The starting design was a 120-residue nanobody directed against RhaS, a bacterial transcriptional activator of the helix-turn-helix type.

Target sequence: MKLLQRWLRKHFRLTKSIPGPLKQALESFNENAAPGVLNEQISVSQRHVERLFKHWMEMTPKQYQRILRVKRAIDYIREHSRANLAEVAHQFGFSDQAHMTREFRAIARITPGKV

Starting nanobody: EVQLVESGGGLVQPGGSLRLSCTTSTSISNLYYMGWYRQAPGKQRELVASIMGDDRPGYADSMKGRFTISRDNARNTVFLEMNNLTTEDTAVYYCNAILWGLFSPPKSYWGQGTQVTVSS

The predicted pose of the binder on its target:
Amino acid sequence: MKLLQRWLRKHFRLTKSIPGPLKQALESFNENAAPGVLNEQISVSQRHVERLFKHWMEMTPKQYQRILRVKRAIDYIREHSRANLAEVAHQFGFSDQAHMTREFRAIARITPGKV
Amino acid sequence: EVQLVESGGGLVQPGGSLRLSCTTSTSISNLYYMGWYRQAPGKQRELVASIMGDDRPGYADSMKGRFTISRDNARNTVFLEMNNLTTEDTAVYYCNAILWGLFSPPKSYWGQGTQVTVSS
Repeated sequence: MKLLQRWLRKHFRLTKSIPGPLKQALESFNENAAPGVLNEQISVSQRHVERLFKHWMEMTPKQYQRILRVKRAIDYIREHSRANLAEVAHQFGFSDQAHMTREFRAIARITPGKV
Repeated sequence: EVQLVESGGGLVQPGGSLRLSCTTSTSISNLYYMGWYRQAPGKQRELVASIMGDDRPGYADSMKGRFTISRDNARNTVFLEMNNLTTEDTAVYYCNAILWGLFSPPKSYWGQGTQVTVSS
């Protein structure tokens, strides 16, 4: 089972209607590069955000951010067919190309070269 | 559409310093990635320095602590401070930004470039 496919189905549901605090948390992820850090500007407690993520997404905010990072890198590679993969890893907040490859395999069951 | 304008390039003697600026048409606090790249004649484009949305800087190994990237969110500007320049630093320097929305794919934007020439 691909974590990315499950994430995409739940992500589509979120584009229709979501609780305000969950929307605030999702929007804050655009400002943070590293998974596992929540923006302190969120209007509710971290525990409340985690509860919302568990209910709506069936995953932690950190897991969501990891999947989002992989999804964004995939979309970028598809739009830029000649992209340098070491640069992509750097641009999307992976520590190196090897780290990006491990995350692609774990989350999407594909390597960056096969995108 | 995001527009990037580089400035600060020019002719400088070896050992000199320059400060490059990249001003964006949108808030840089909404950008995930800003990077400086360079391309010397006959060479491939290479990363020089980058800065992430969480202000985490990155540098290519060849910069050897001579270059510093920083940003000023109030002016929508990213800076590259270049010190102790050598003729090997002669290149066109480009600013790159990657922008995404919550539900849209990332888009990459490039400036037109600014020439840096290090010559005695």

Residues are numbered sequentially along each chain, not by an antibody scheme. All structures and binding effects described here, however plausible, were computed and never measured.

The nanobody sat against a largely helical surface. Its CDR1, CDR2 and framework gathered around target H90, Q91 and F92, with framework R45 forming a salt bridge to target E87. CDR3 stretched across target R72, D75 and Y76 and reached H11, T15 and L26. Each trial made replacements in the best design so far, called the incumbent.

## Trial 1: positions 29 and 32

S29F and Y32I both altered CDR1. S29 had only grazed target E31, whereas Y32 had packed against target A33 and F92 and hydrogen-bonded to the backbone of F92 and G93. The model indicated a greatly weakened interface. No reliable pose emerged, so the loss could not be assigned to either replacement.

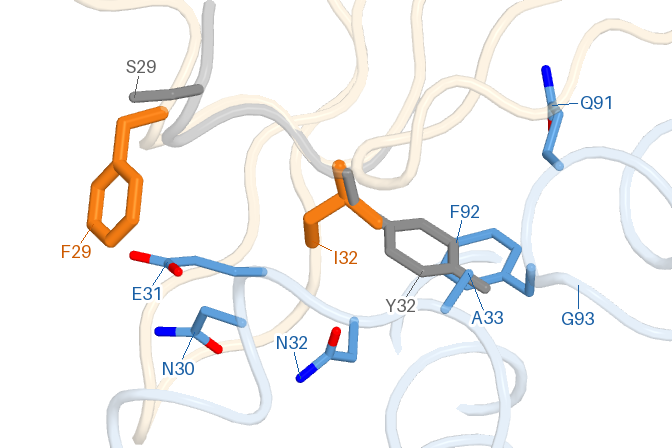
Y32I and S29F laid onto the earlier pose near target E31, A33 and F92, with old side chains gray, new ones orange and target residues blue. In every panel, a dashed line is a polar contact in that particular model; some don't hold up in repeat predictions, and the text doesn't count them.

## Trial 2: positions 33 and 100

Y33E and W100S removed two aromatic side chains. Y33 in CDR1 had rested on target H90 and Q91, and W100 in CDR3 on target R72, F92 and N30, also hydrogen-bonding to the last. The variant was predicted to bind far less readily. It could not be placed with confidence, plausibly because neither glutamate nor serine offers a ring's broad packing surface.

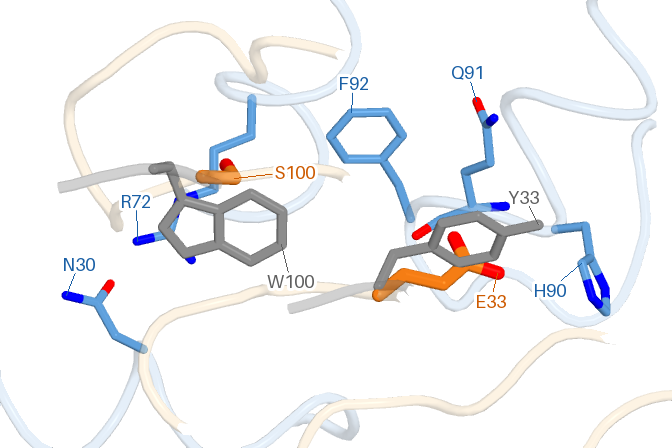
W100S and Y33E laid onto the earlier pose near target N30, R72, H90 and Q91.

## Trial 3: positions 53 and 106

G53P changed a CDR2 glycine that brushed target E31, and P106A a CDR3 proline lying against target R72, Y76 and F92. Predicted binding deteriorated relative to the incumbent. The pose was uncertain, but moving a proline's rigidity from one loop to another may have disturbed either.

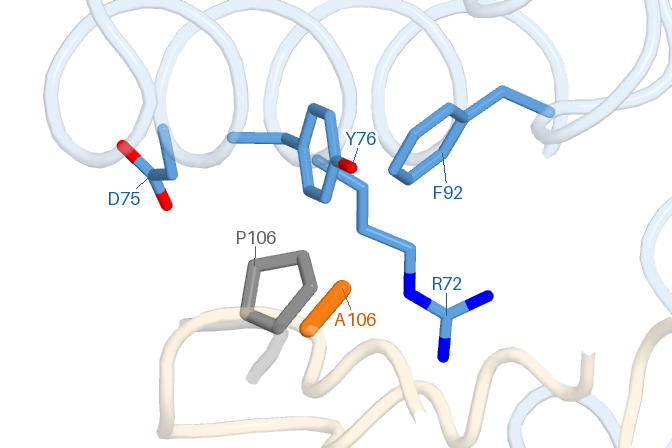
P106A beside target R72, Y76 and F92.

## Trial 4: positions 32 and 57

Y32N replaced the tyrosine that engaged target A33, F92 and G93, and P57T a CDR2 proline with no lasting contact. According to the model, the interface became much stronger, and this variant became the incumbent.

Binder N32 hydrogen-bonded to target N32 and the backbone of target E31, while T57 stayed clear. Binder D54 and R56 also met the target's N32–A34 stretch, although S50 lost its hydrogen bond to target H90. A small amide may have suited this polar loop better than a ring, but threonine could also have helped by relaxing CDR2.

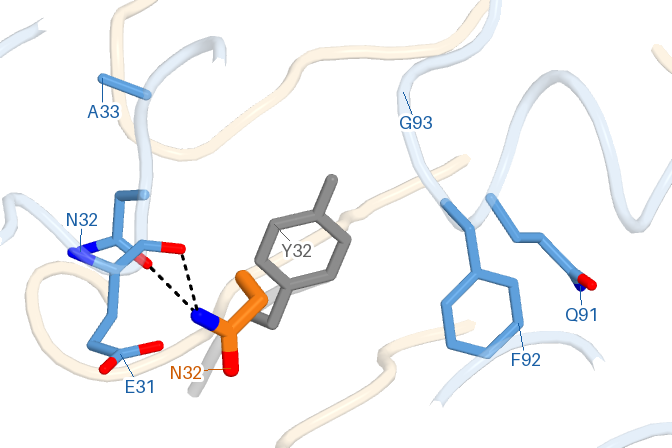
Y32N among target E31, N32, A33 and F92.

## Trial 5: positions 31, 52 and 108

L31F, M52R and S108H altered all three CDRs. L31 had skimmed target N32, M52 now lay on target G93, and S108 on target Y76. The resulting nanobody was expected to bind much less readily. With no dependable pose, it remained unclear which larger side chain was responsible.

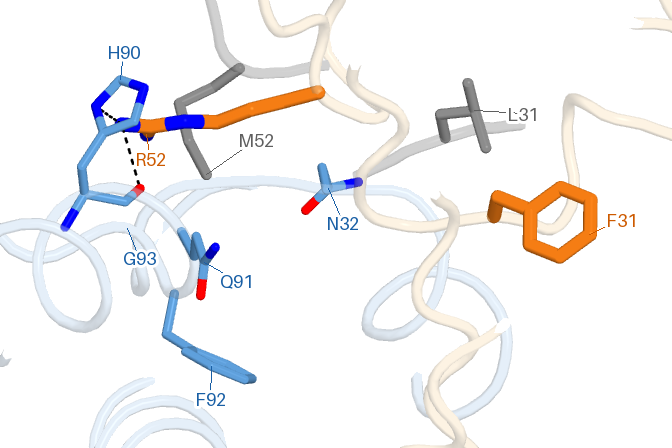
M52R and L31F near target N32, H90 and G93.

## Trial 6: positions 53 and 100

G53S added a side chain where glycine had hardly met target N32, and W100F shrank the ring lying on target R72 and F92. Computed binding fell below the incumbent's.

F100 kept both partners, and S53 hydrogen-bonded to the backbone of target E31. However, binder N32 and D54 lost their hydrogen bonds to target N32, suggesting that the cost lay in rearrangement at that loop.

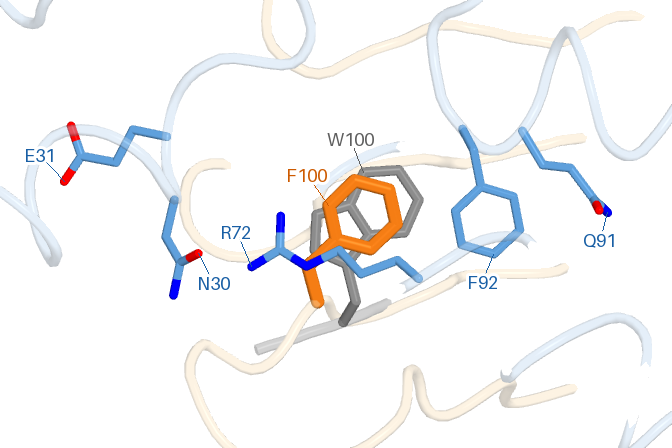
W100F against target R72 and F92.

## Trial 7: positions 31, 98 and 102

L31Y, I98P and L102M came together. L31 had lain at the edge of target N32, while in CDR3 I98 had covered target Q91 and F92, and L102 target L26. The model reported a far weaker interface and gave no trustworthy pose. Proline, which lacks a backbone NH, may have distorted the base of CDR3, though its effect was not isolated.

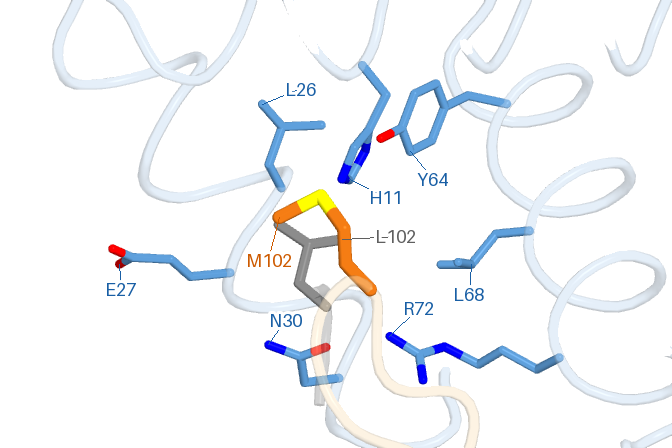
L102M near target H11, L26 and L68.

## Trial 8: positions 33, 52 and 96

Y33L and M52L changed residues resting on target H90 and Q91 and on target G93, respectively. N96S shortened a CDR3 residue hydrogen-bonded to target Q91. The nanobody was then predicted to bind far less readily. No pose was convincing. As in trial 2, Y33 had been removed, hinting that its ring or hydroxyl mattered.

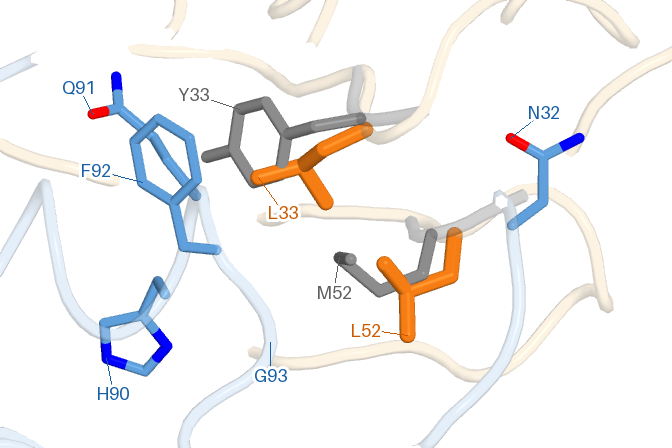
M52L and Y33L laid onto the earlier pose near target H90, Q91 and G93.

## Trial 9: positions 52 and 58

M52R and G58N both lay in CDR2, where M52 had packed against target G93 and G58 had made no stable contact. Predicted binding improved over the incumbent, and both replacements were carried forward.

R52 hydrogen-bonded to the backbone of target H90, N58 to target E87, and both packed against H90. Binder S50 regained its bond to H90, although R45 lost its salt bridge. Hydrogen-bond donors probably suited the carboxylate and backbone carbonyl here. Evidently M52R, also present in trial 5, was not harmful in every setting.

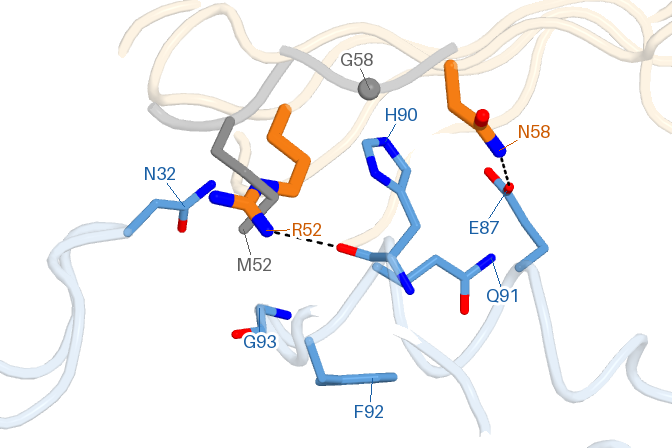
M52R and G58N beside target E87, H90 and G93.

## Trial 10: positions 32 and 102

N32S shortened the binder residue hydrogen-bonded to target N32, and L102V the one packed against target H11 and L26. In the model the interface weakened. S32 preserved the hydrogen bond, but V102 touched only L26, suggesting that valine was too short to span this patch.

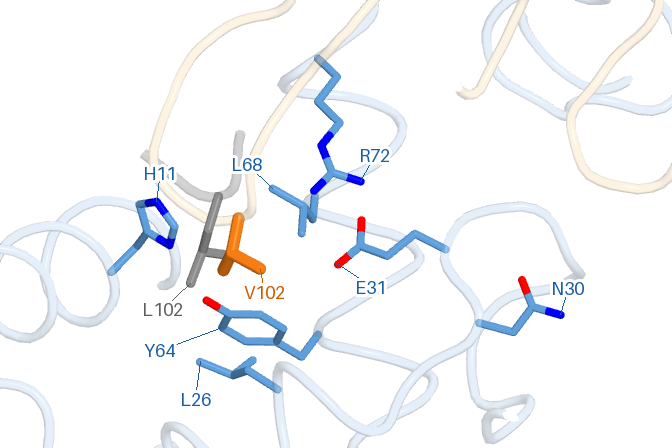
L102V near target H11 and L26.

## Trial 11: positions 52 and 58

R52Q and N58L replaced the residues that flanked target H90 and hydrogen-bonded to its backbone and to target E87, respectively. The variant was expected to bind much less readily.

Q52 kept the backbone bond without the packing, while L58 kept the packing but could not bond to E87. Each substitute apparently did only part of its predecessor's work.

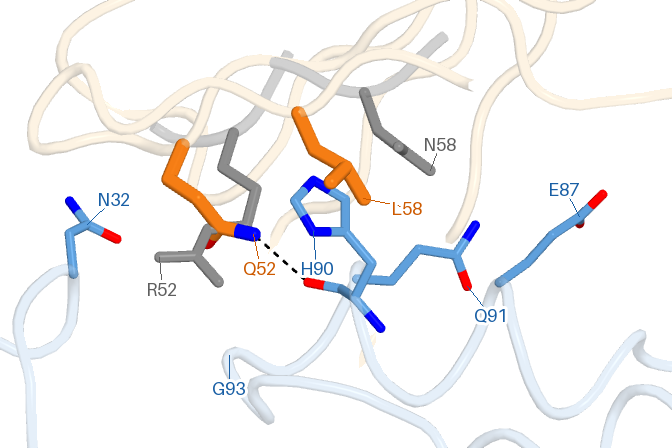
R52Q and N58L beside target E87 and H90.

## Trial 12: positions 50, 52 and 103

S50N, R52T and F103H touched both ends of the interface. S50 had hydrogen-bonded to target E87 and H90, R52 had held H90, and F103 in CDR3 had covered target H11, L14 and T15. Computed binding deteriorated sharply.

The nanobody adopted a different pose, with N50 on target S95, T52 on target F94 and S95, and H103 merely brushing target N30 and R72. Changing polar and hydrophobic anchors together probably left too little to hold the earlier orientation.

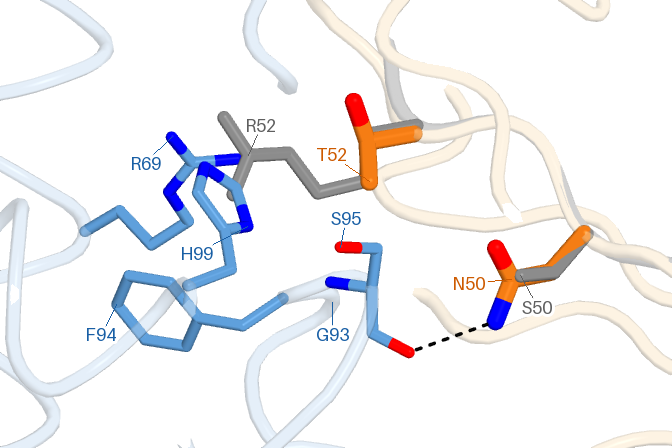
R52T and S50N near target F94 and S95, with the old binder laid onto the new pose.

## Trial 13: positions 57 and 106

T57S trimmed a residue in slight contact with target H90, and P106F enlarged the one against target R72, Y76 and F92. The model pointed to a weaker interface.

S57 remained peripheral, and F106 added target D75 to the proline's partners. The pose shifted, however, and binder D54, I98 and L102 lost packing against target N32, Y76 and H11, respectively. The bulky ring may have displaced the nanobody.

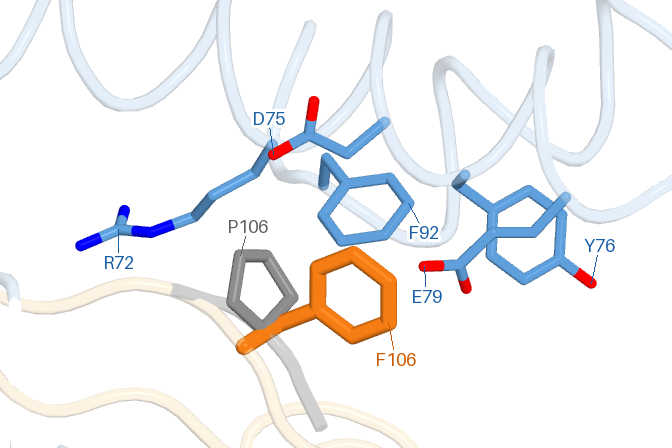
P106F against target R72, D75, Y76 and F92, with the old binder laid onto the new pose.

## Trial 14: positions 52 and 54

R52E reversed the charge beside target H90, and D54F put a ring in place of the CDR2 aspartate resting on target N32. The nanobody was predicted to bind far less readily.

In a shifted pose, E52 scarcely reached target N32 and A33, and F54 lay on target E31. Glutamate cannot donate a hydrogen bond to the H90 backbone, which likely contributed.

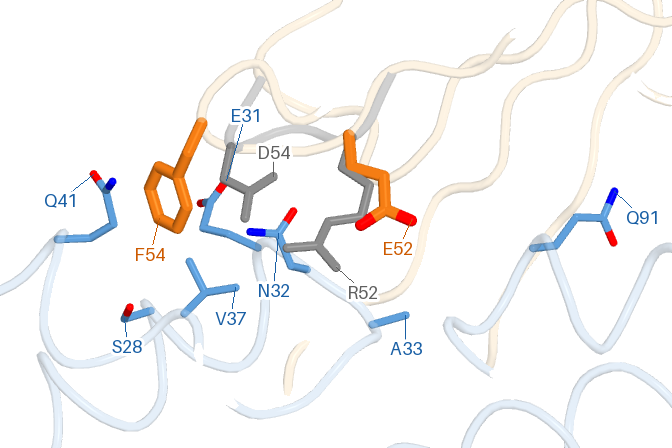
R52E and D54F near target E31, N32 and A33, with the old binder laid onto the new pose.

## Trial 15: positions 32, 56 and 100

N32Y, R56S and W100F were combined. Binder N32 had hydrogen-bonded to target N32, R56 had grazed target H90 and S95, and W100 had lain on target R72 and F92. Predicted binding declined against the incumbent.

Y32 packed against target E31 without the hydrogen bond, S56 made no lasting contact, and F100 retained both partners. The lost polar pairing was a plausible cause.

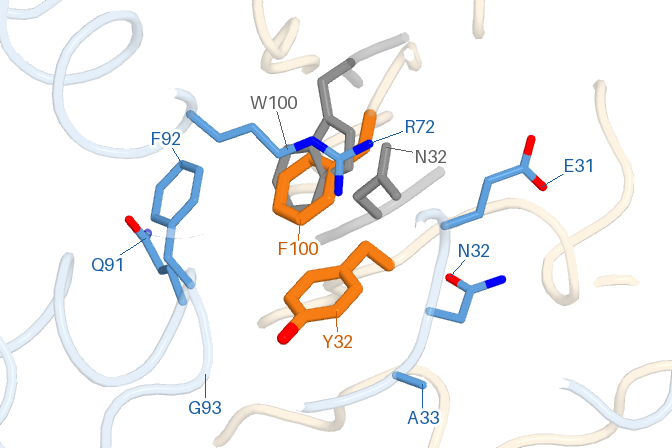
W100F and N32Y near target E31, N32, R72 and F92.

## Trial 16: positions 50 and 53

S50L replaced the serine hydrogen-bonded to target E87 and H90, and G53F the glycine just touching target N32. The modelled interface weakened greatly, and no pose could be trusted. Leucine cannot make serine's hydrogen bonds, and either large side chain might have crowded CDR2.

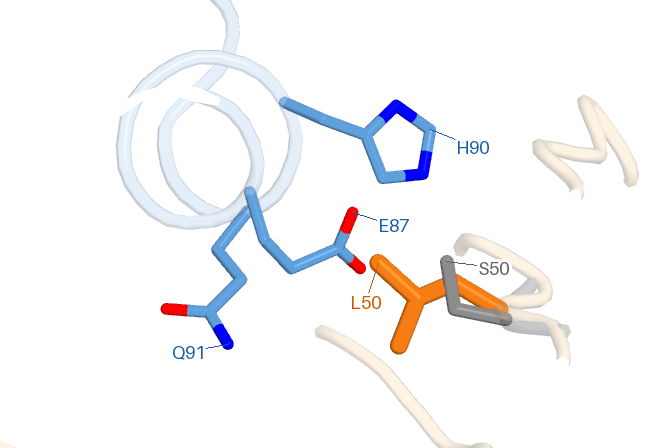
S50L laid onto the earlier pose beside target E87, H90 and Q91.

## Trial 17: positions 32 and 58

N32Y and N58G restored two starting residues, removing the asparagines that engaged target N32 and target E87 and H90, respectively. The variant was expected to bind much less readily.

Y32 packed against target E31 and N32, G58 lost touch with the target, and binder R52 no longer packed against H90. The returning salt bridge from binder R45 to E87 apparently could not compensate for the lost amides.

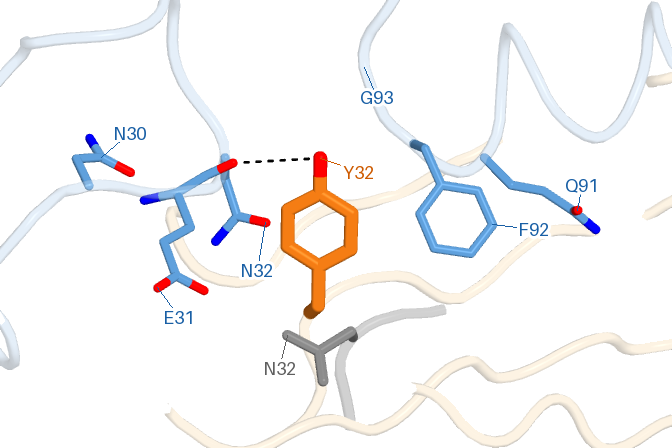
N32Y beside target E31 and N32.

## Trial 18: positions 32 and 52

N32Y and R52F put aromatic rings in place of the hydrogen-bonding partners of target N32 and H90. Computed binding fell far below the incumbent's.

Y32 lay on target N30 and E31, and F52 on target A33, Q91 and G93. Binder G101 also lost its backbone bond to target R72. Ring packing seemed a poor substitute for hydrogen bonds at these sites.

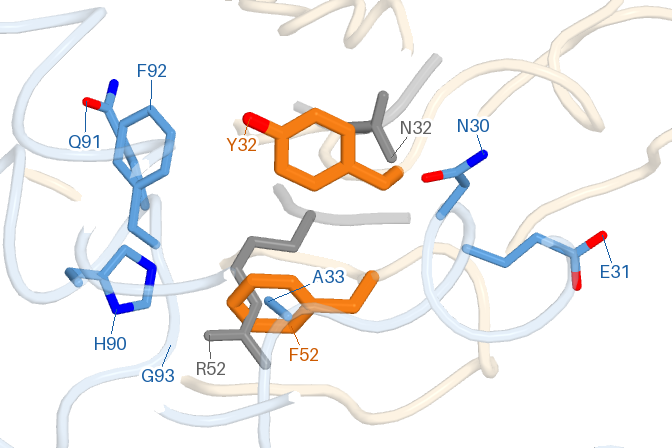
R52F and N32Y near target N30, E31, A33, Q91 and G93.

## Trial 19: positions 100, 101 and 102

W100F, G101T and L102M altered consecutive CDR3 residues. W100 had rested on target R72 and F92, the G101 backbone had bonded to R72, and L102 had covered target H11 and L26. The model indicated a stronger interface, and the variant became the incumbent.

F100 additionally reached target N30, and T101 kept the backbone bond. M102 extended the packing to target L68 and bonded to H11 through its backbone. Flexible methionine may have filled this patch better, and threonine may have steadied the loop. Since W100F and L102M had also appeared in rejected variants, credit belonged only to the combination.

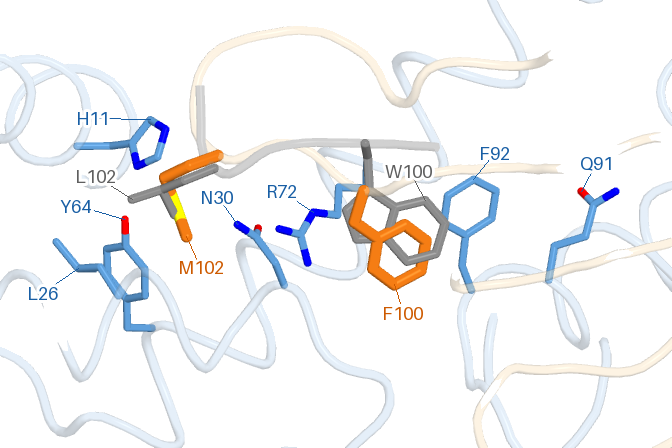
L102M and W100F among target H11, L26, N30, R72 and F92.

## What the predictions favored

The design from trial 19 was the best overall, with a confidently modelled interface and predicted binding far better than at the start. It carried Y32N, M52R, P57T, G58N, W100F, G101T and L102M.

Final nanobody: EVQLVESGGGLVQPGGSLRLSCTTSTSISNLNYMGWYRQAPGKQRELVASIRGDDRTNYADSMKGRFTISRDNARNTVFLEMNNLTTEDTAVYYCNAILFTMFSPPKSYWGQGTQVTVSS

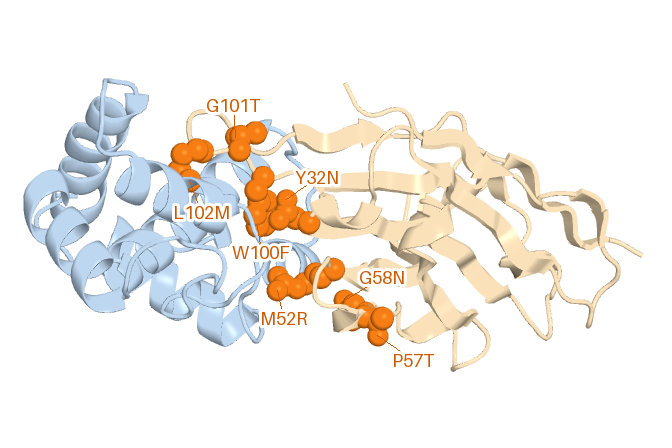
The final complex, with the target pale blue, the binder pale orange and side chains differing from the start as orange spheres.

Around target E87, H90 and Q91, the predictions favored side chains that donate hydrogen bonds: binder Y33 and Y37, a small S50, a long cationic R52 and the amide of N58. At the target's N30–N32 stretch, they favored asparagine at binder position 32, with D54 alongside.

Elsewhere they favored hydrophobic packing from CDR3. This meant I98 against target Y76 and Q91, an aromatic residue at 100 and proline at 106 against target R72 and F92, a long nonpolar chain at 102 against target H11, L26 and L68, and F103 against target H11, F12, L14 and T15.

Because replacements always came in groups, the cautions are inferences. The predictions argued against removing binder Y33, R52 or P106, putting rings or other large groups at 32, 50 or 53, shortening 102, or placing proline at 98. Above all, they disfavored trading hydrogen bonds to target N32, E87 and H90 for packing alone.